Substitutions in a nanobody against ferrous iron transport protein A

The target was ferrous iron transport protein A from Atopobiaceae, a small protein associated with bacterial iron uptake.

Target sequence: MAEAPVASSGGGPALPLSLANPGSVLTVRKVRRGAAAQHLANLGFVEGAQVRVVNQTSAGTIVSIKGSQLGLDRDTARQVMCC

Starting nanobody: QVQLQESGGGLVMTGGSLRLSCAVSGRTSIVGSVAWFRQAPGKEREFVSGMVLSSGNTYSADSVKDRFTISRDKTKNTVYLQMNSLKPEDTAVYYCAAGYPVPGIFFVTASKYLYWGQGTQVTVSS

Predicted starting complex, target first:
Amino acid sequence: MAEAPVASSGGGPALPLSLANPGSVLTVRKVRRGAAAQHLANLGFVEGAQVRVVNQTSAGTIVSIKGSQLGLDRDTARQVMCC
Amino acid sequence: QVQLQESGGGLVMTGGSLRLSCAVSGRTSIVGSVAWFRQAPGKEREFVSGMVLSSGNTYSADSVKDRFTISRDKTKNTVYLQMNSLKPEDTAVYYCAAGYPVPGIFFVTASKYLYWGQGTQVTVSS
Repeated sequence: MAEAPVASSGGGPALPLSLANPGSVLTVRKVRRGAAAQHLANLGFVEGAQVRVVNQTSAGTIVSIKGSQLGLDRDTARQVMCC
Repeated sequence: QVQLQESGGGLVMTGGSLRLSCAVSGRTSIVGSVAWFRQAPGKEREFVSGMVLSSGNTYSADSVKDRFTISRDKTKNTVYLQMNSLKPEDTAVYYCAAGYPVPGIFFVTASKYLYWGQGTQVTVSS
């Protein structure tokens, strides 16, 4: 019987980027399949990458990754699971 | 092969309003987003507000989000920036820019926009 992971510093249950608070610094766990998945991987959204949420807007989530900012639309931000 | 032309700039007092227009022509079917940038003397271009054309969804810099509104008129292929409650620090040359659609992504950095207008000056006096 597997137990649910206990949340800890730098770890814990994954959440979609679309639900993260502005200012959060998160680690990418997984990018779900979708139309943007290859572009996201090419932009550095791979397991272990650090991402900071800059803002949540009506168009989606603005993030900083590898020192650059870009926006992920709402559907795409839901596909990026972070902890 | 997209052409952009801004208009509507001018001199305005602090607290005033202006509406900028960006007429988009040429191969407009390849345009995924239109955004406004501005450049004050001695500073780099900074992102102001943008729109994803397929959805109409918008995104704005925090410094202007309560005061500036981006909109469009599809029948005229024109994007507008309504600027309210203007401050002296809004003084800049305002540029509209167009970028290609990328699935699931919108851009907030000038280097990702391929087509640019020549700019329109906005001056806010105290």

The target's site combined strand residues (I62 and S68 to L72), helical residues (including H39, L40, L43 and T76) and loop residues such as A59 and D73. Numbering ran sequentially along each chain, not by an antibody scheme. All structures and effects on binding were computed predictions, plausible but unmeasured.

In the first working design, the binder's CDR2 lay against target A59, while CDR3 reached from target H39 to the strands. Each candidate was built from the working design and compared with it.

1. The binder with P to F at position 103 and G to Q at position 104 was predicted to be a far weaker hit. In CDR3, P103 had rested on target H39, and the G104 backbone had hydrogen-bonded to target D73 and T76. The candidate could not be placed reliably, perhaps because proline and glycine had shaped the loop.

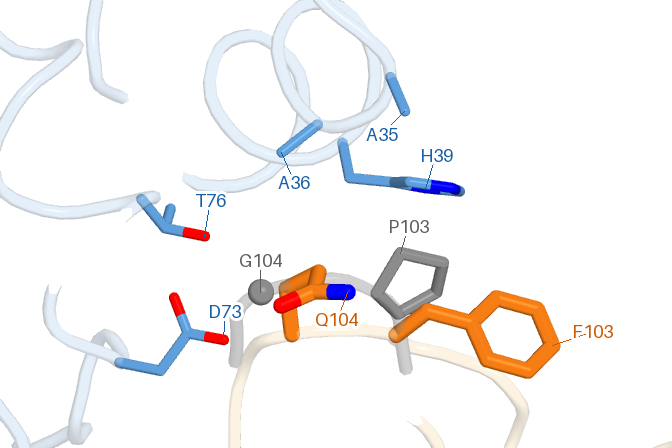
Substitutions P to F at 103 and G to Q at 104 near target H39, D73 and T76, with old side chains gray, new ones orange and target residues blue. In every panel, a dashed line is a polar contact in that particular model; only those that persist from model to model count as bonds in the text.

2. For the variant with T to P at position 58 and F to I at position 106, predicted affinity decreased sharply. Proline in CDR2 lost the backbone hydrogen bonds to target S58 and A59. The F106 ring in CDR3 had spread across target A59, G60, I62 and G71 to D73, whereas the smaller isoleucine held only G71.

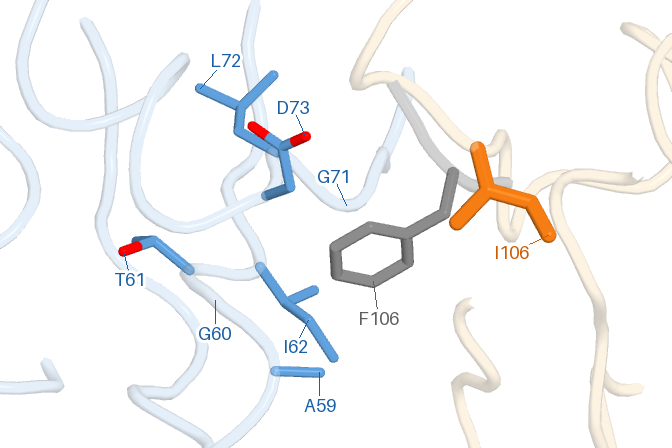
Substitution F to I at 106, with target A59, I62 and G71.

3. Incorporating T to N at position 58 and V to F at position 108 was predicted to boost affinity greatly. In CDR3, F108 kept valine's contacts with target I62 and Q69 and also reached L70. Binder N58 gave up threonine's backbone bonds, but N57 gained a hydrogen bond to the target A59 backbone, and Y59 settled against target I62 and G71. Broader aromatic coverage of the strands plausibly outweighed the losses, which included bonds to target N55 and T76. This became the working design.

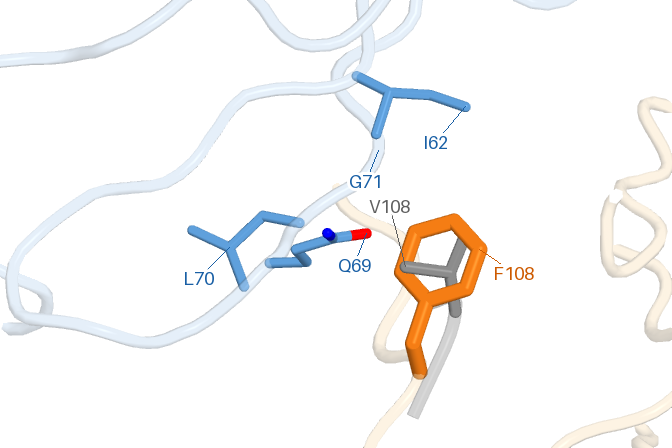
Substitution V to F at 108, with target I62, Q69 and L70.

4. Where N to L at position 57 and F to S at position 108 were introduced, modelled affinity fell steeply. Leucine packed more widely but could not reproduce the hydrogen bond to target A59. Serine bonded to the target Q69 backbone while surrendering the ring's packing on I62, Q69 and L70, and the binder shifted on the site.

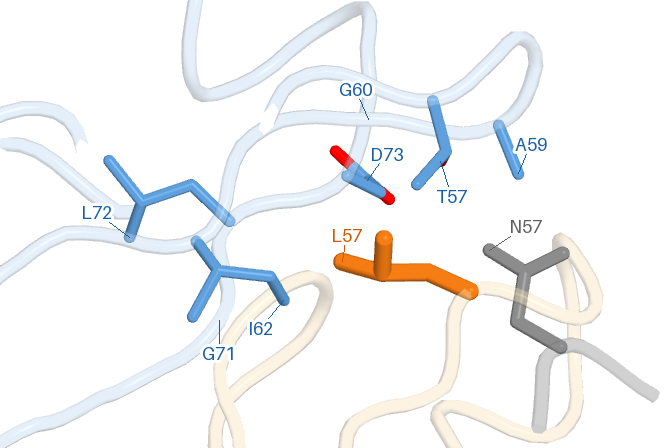
Substitution N to L at 57, with target A59, I62 and G71.

5. I to K at position 105 and F to G at position 108 likely made a far looser binder, according to the prediction. In CDR3, I105 had nestled among target H39, L40, L43 and L72. No dependable arrangement emerged, but a charge would be expected to suit those leucines poorly, and glycine left no side chain to cover the strands.

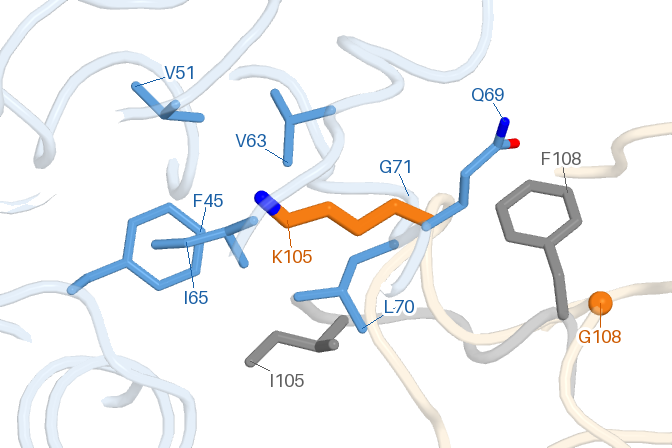
Substitutions I to K at 105 and F to G at 108, overlaid on the earlier pose, with target Q69, L70 and G71.

6. The binder with G to T at position 99 and T to D at position 109 was predicted to be a stronger hit. Neither CDR3 position had held a steady contact, and T99 still made none. D109 now hydrogen-bonded to the target Q69 backbone, as did the backbone of binder F108, although I105 lost target L72. Fastening this end of the loop may have helped, but an indirect effect of T99 remained possible. Both substitutions entered the working design.

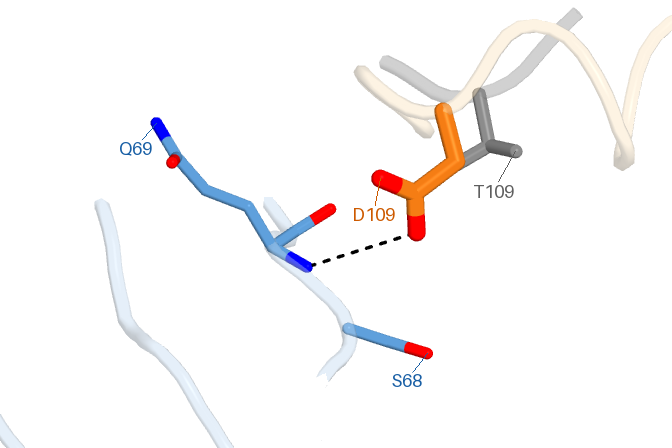
Substitution T to D at 109, with target S68 and Q69.

7. For the variant with N to M at position 58 and F to H at position 106, computed affinity decreased. Methionine only grazed target A59, as asparagine had, and histidine preserved both the packing and the backbone bond with target G71. These contacts did not explain the decline.

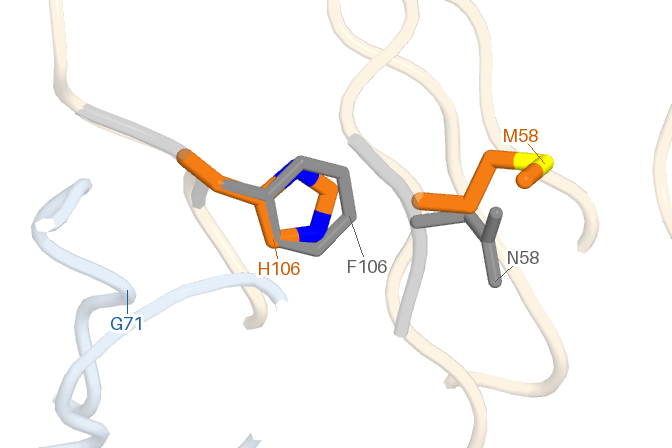
Substitutions N to M at 58 and F to H at 106, with target G71.

8. Incorporating F to P at position 108 and D to E at position 109 was expected to reduce affinity. Glutamate kept the bond to target Q69 and added contact with S68. Proline still touched target Q69 and L70, but lost I62 and the backbone pairing with Q69. Being short and lacking an amide hydrogen, it was probably a poor partner for a strand.

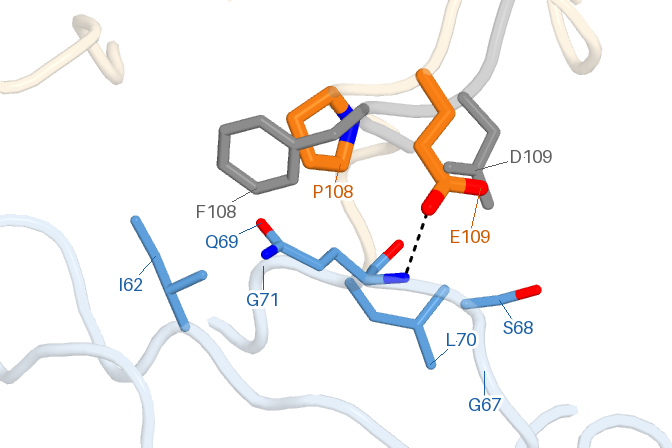
Substitutions F to P at 108 and D to E at 109, with target I62, S68 and Q69.

9. Where G to T at position 104 and I to V at position 105 were introduced, predicted affinity dropped. Threonine retained the backbone bond to target D73 and added a hydrogen bond to T76. The shorter valine exchanged target L40 for L70 and L72, while binder F106 lost its packing against target G71. Extra hydrogen bonding apparently did not pay for the rearranged packing.

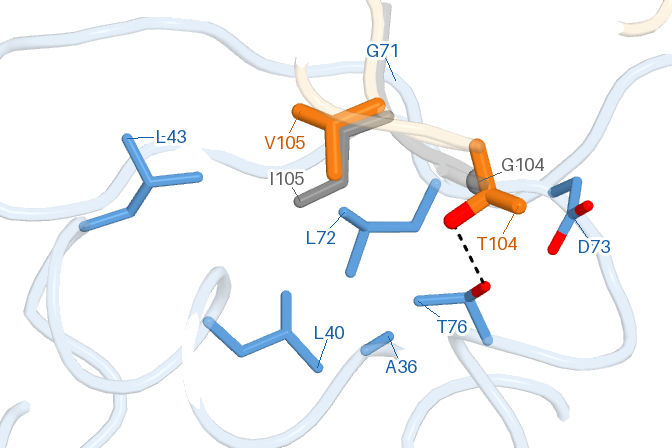
Substitutions G to T at 104 and I to V at 105, with target L40, L43, D73 and T76.

10. N to L at position 57 and G to F at position 104 likely made a much looser binder in the model. Leucine left target A59 for D73, and phenylalanine merely brushed the surface, without glycine's backbone bond to D73. Binder Y59 also lost its hydrogen bond to target A59, so both loops gave up anchors.

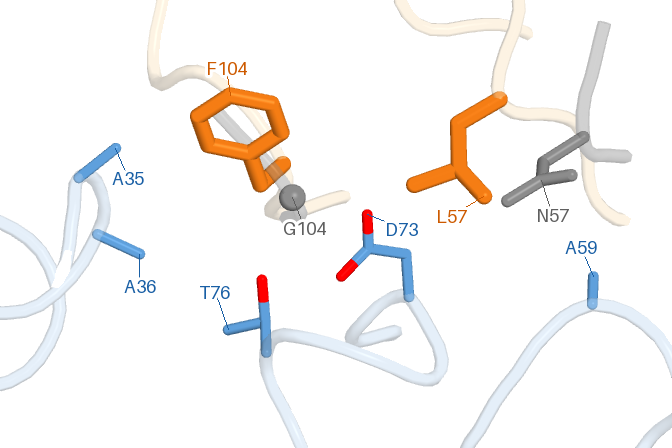
Substitutions N to L at 57 and G to F at 104, with target A59, D73 and T76.

11. The binder with G to S at position 104 and F to T at position 106 was predicted to be a far weaker hit. The original residues had paired with the target backbone at D73 and G71. Such bonds need no particular side chain, but they do need the loop's shape, which may have changed. The new complex was too uncertain to tell.

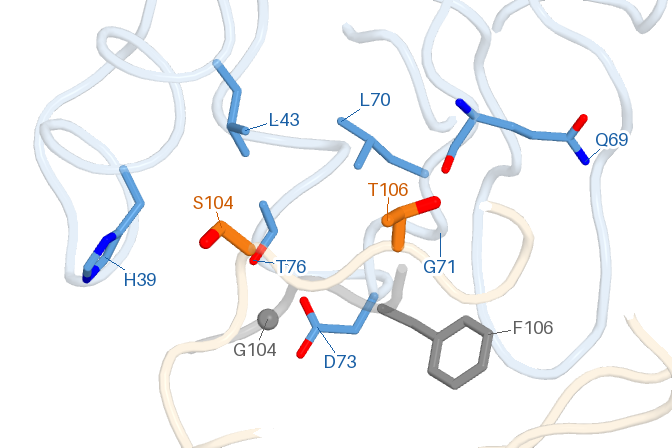
Substitutions G to S at 104 and F to T at 106, overlaid on the earlier pose, with target G71 and D73.

12. For the variant with V to Y at position 102 and G to Y at position 104, modelled affinity decreased. Y102 lay against target H39 as valine had, and Y104 reached target A35 and A36 while keeping the D73 bond. Binder Y59 lost its bond to target A59, suggesting that bulk in CDR3 disturbed the seating of CDR2.

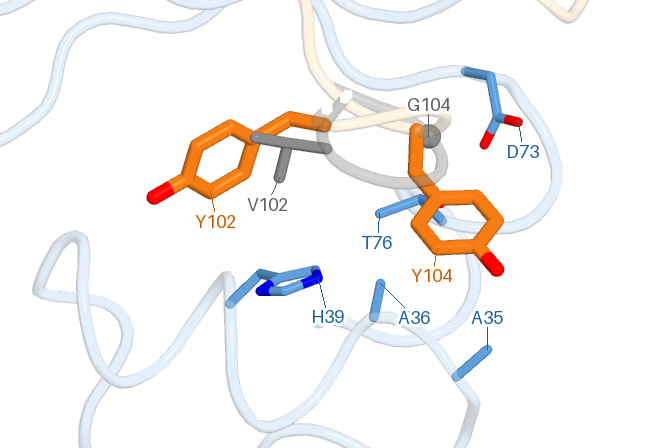
Substitutions V to Y at 102 and G to Y at 104, with target A35, A36 and H39.

13. Incorporating G to E at position 104 and I to T at position 105 was predicted to reduce affinity severely. No trustworthy placement was found. In the old geometry, glutamate would have brought negative charge near target D73, and threonine would have offered target L40 and L43 less hydrophobic surface.

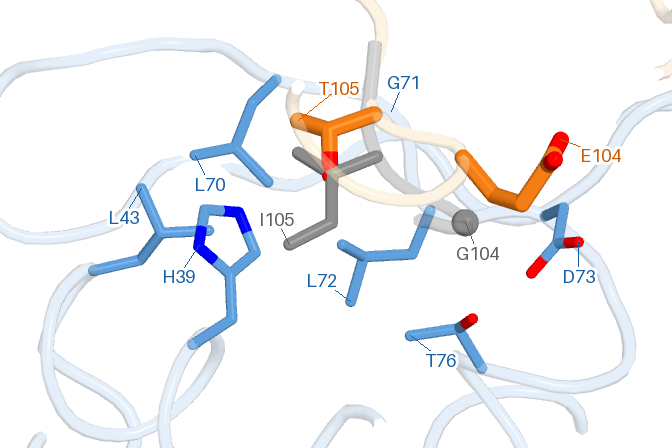
Substitutions G to E at 104 and I to T at 105, with target L43, L72 and D73.

14. Where Y to T at position 59 and F to I at position 106 were introduced, computed affinity fell. Tyrosine had bonded to target A59 and covered A59, I62 and G71, whereas threonine scarcely reached I62. Isoleucine kept the backbone bond to target G71 without packing there. The smaller side chains seemed unable to fill the space left by the rings.

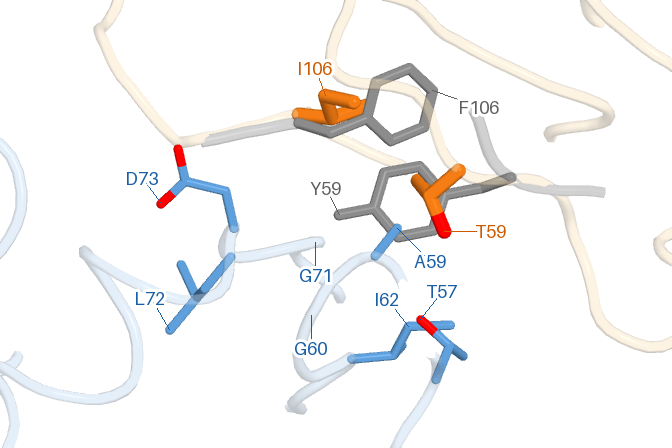
Substitutions Y to T at 59 and F to I at 106, with target A59, I62 and G71.

15. I to L at position 105 and F to I at position 108 likely made a far looser binder, as modelled. Leucine traded target L43 for L70 and L72. I108 kept the ring's packing partners but lost the backbone bond to target Q69. Binder F107 also left target L43, and Y59 lost its bond to target A59. Shape appeared to matter beyond hydrophobicity alone.

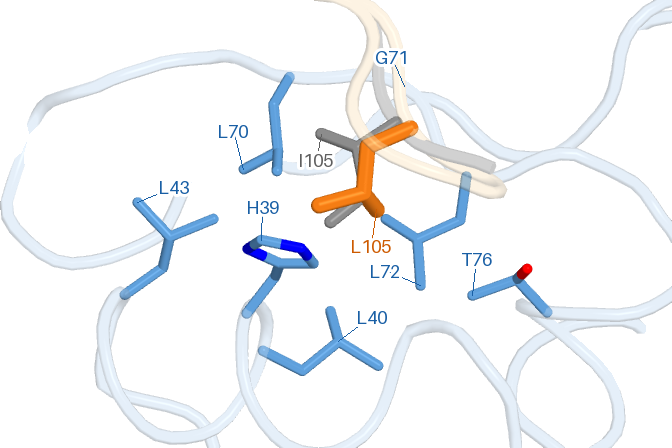
Substitution I to L at 105, with target L40, L43, L70 and L72.

16. The binder with N to D at position 57 and P to V at position 103 was predicted to be a much weaker hit. Aspartate, which lacks asparagine's side-chain donor, touched target A59 without bonding to it. Valine contacted target A35 instead of H39, and binder D109 lost its bond to target Q69, possibly reflecting a less constrained CDR3.

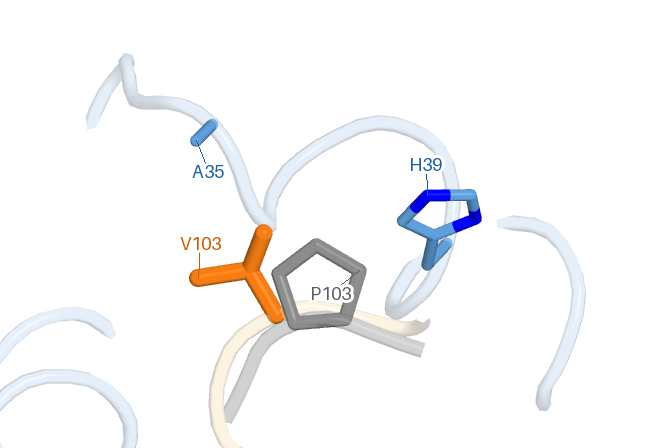
Substitution P to V at 103, with target A35 and H39.

17. For the variant with F to Y at position 106 and F to Y at position 108, predicted affinity decreased sharply. Both rings kept their packing partners, but Y108 lost the backbone bond to target Q69. Binder N57 also detached from target A59, and Y59 from target I62. Accommodating the added hydroxyls may have displaced these neighbours.

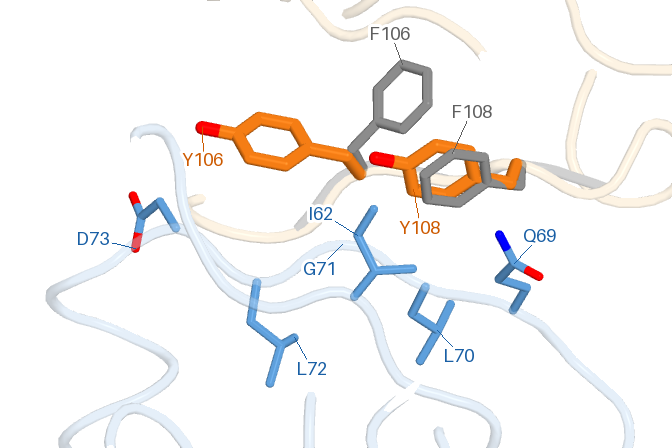
Substitutions F to Y at 106 and 108, with target I62, Q69, G71 and D73.

18. Incorporating N to W at position 57 and F to Y at position 107 was expected to reduce affinity greatly. Tryptophan spread over target A59, G60, I62 and G71 to D73 without asparagine's hydrogen bond. It may have crowded binder Y59, which lost target A59 and G71. In CDR3, the more polar Y107 kept target L43 but lost L70.

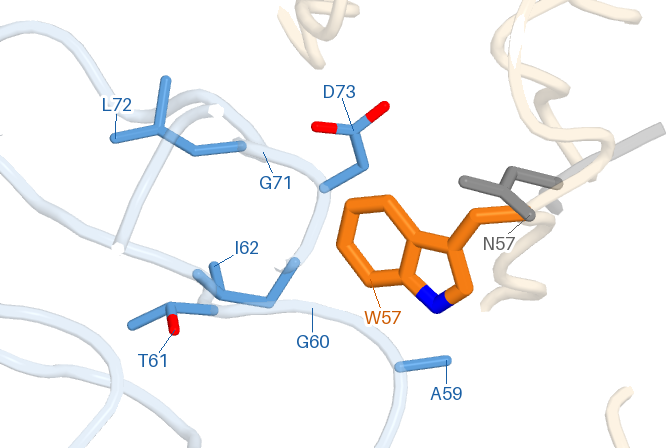
Substitution N to W at 57, with target A59, I62 and G71.

19. Y to P at position 59 and F to I at position 106 likely made a far looser binder in the prediction. Isoleucine preserved the contacts with target G71, but proline made no lasting contact, and binder N57 lost its hold on target A59. This pointed toward a disrupted CDR2, although neither substitution was tested alone.

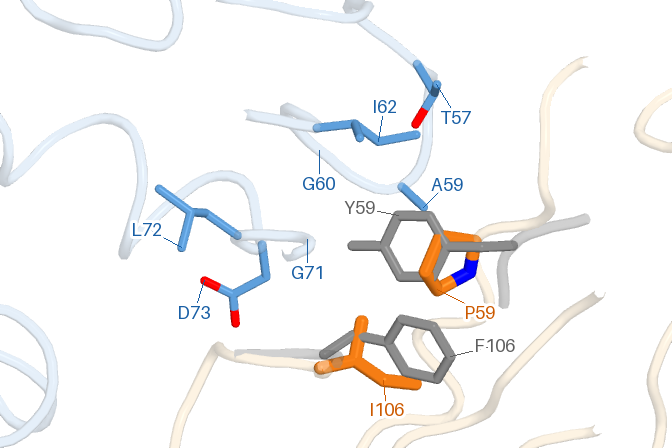
Substitutions Y to P at 59 and F to I at 106, with target A59, I62 and G71.

The best design was candidate 6, predicted to bind far better than the start, with a confidently modelled interface. It carried T to N at position 58, G to T at position 99, V to F at position 108 and T to D at position 109.

Final sequence: QVQLQESGGGLVMTGGSLRLSCAVSGRTSIVGSVAWFRQAPGKEREFVSGMVLSSGNNYSADSVKDRFTISRDKTKNTVYLQMNSLKPEDTAVYYCAATYPVPGIFFFDASKYLYWGQGTQVTVSS

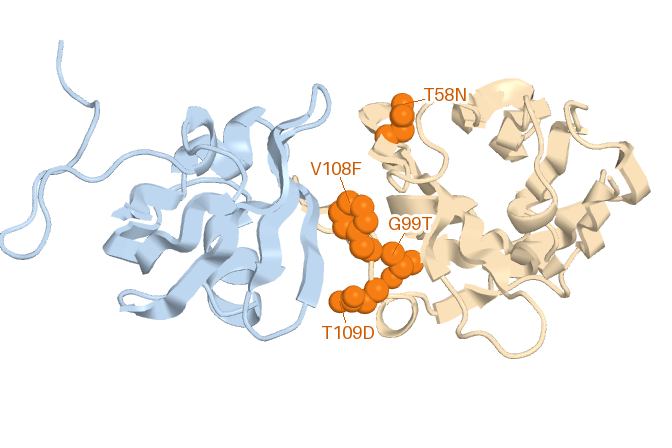
The final complex, with the target pale blue, the binder pale orange and side chains that differ from the start as orange spheres.

Because substitutions came in pairs, preferences at single positions remained inferences. The predictions favored a CDR3 whose backbone paired with target D73, G71 and Q69 through glycine at 104 and phenylalanines at 106 and 108, with aspartate at 109 also securing Q69. They favored closely fitted nonpolar side chains around those bonds: V102 and P103 on target H39, I105 on target L40 and L43, F107 on target L43 and L70, and F108 across target I62, Q69 and L70. In CDR2, they favored asparagine at 57 and tyrosine at 59, both bonded to the target A59 backbone. They disfavored candidates with a side chain at 104, bulk or charge at 57, polar or reshaped residues at 105, or smaller or more polar replacements for the interface's aromatic rings.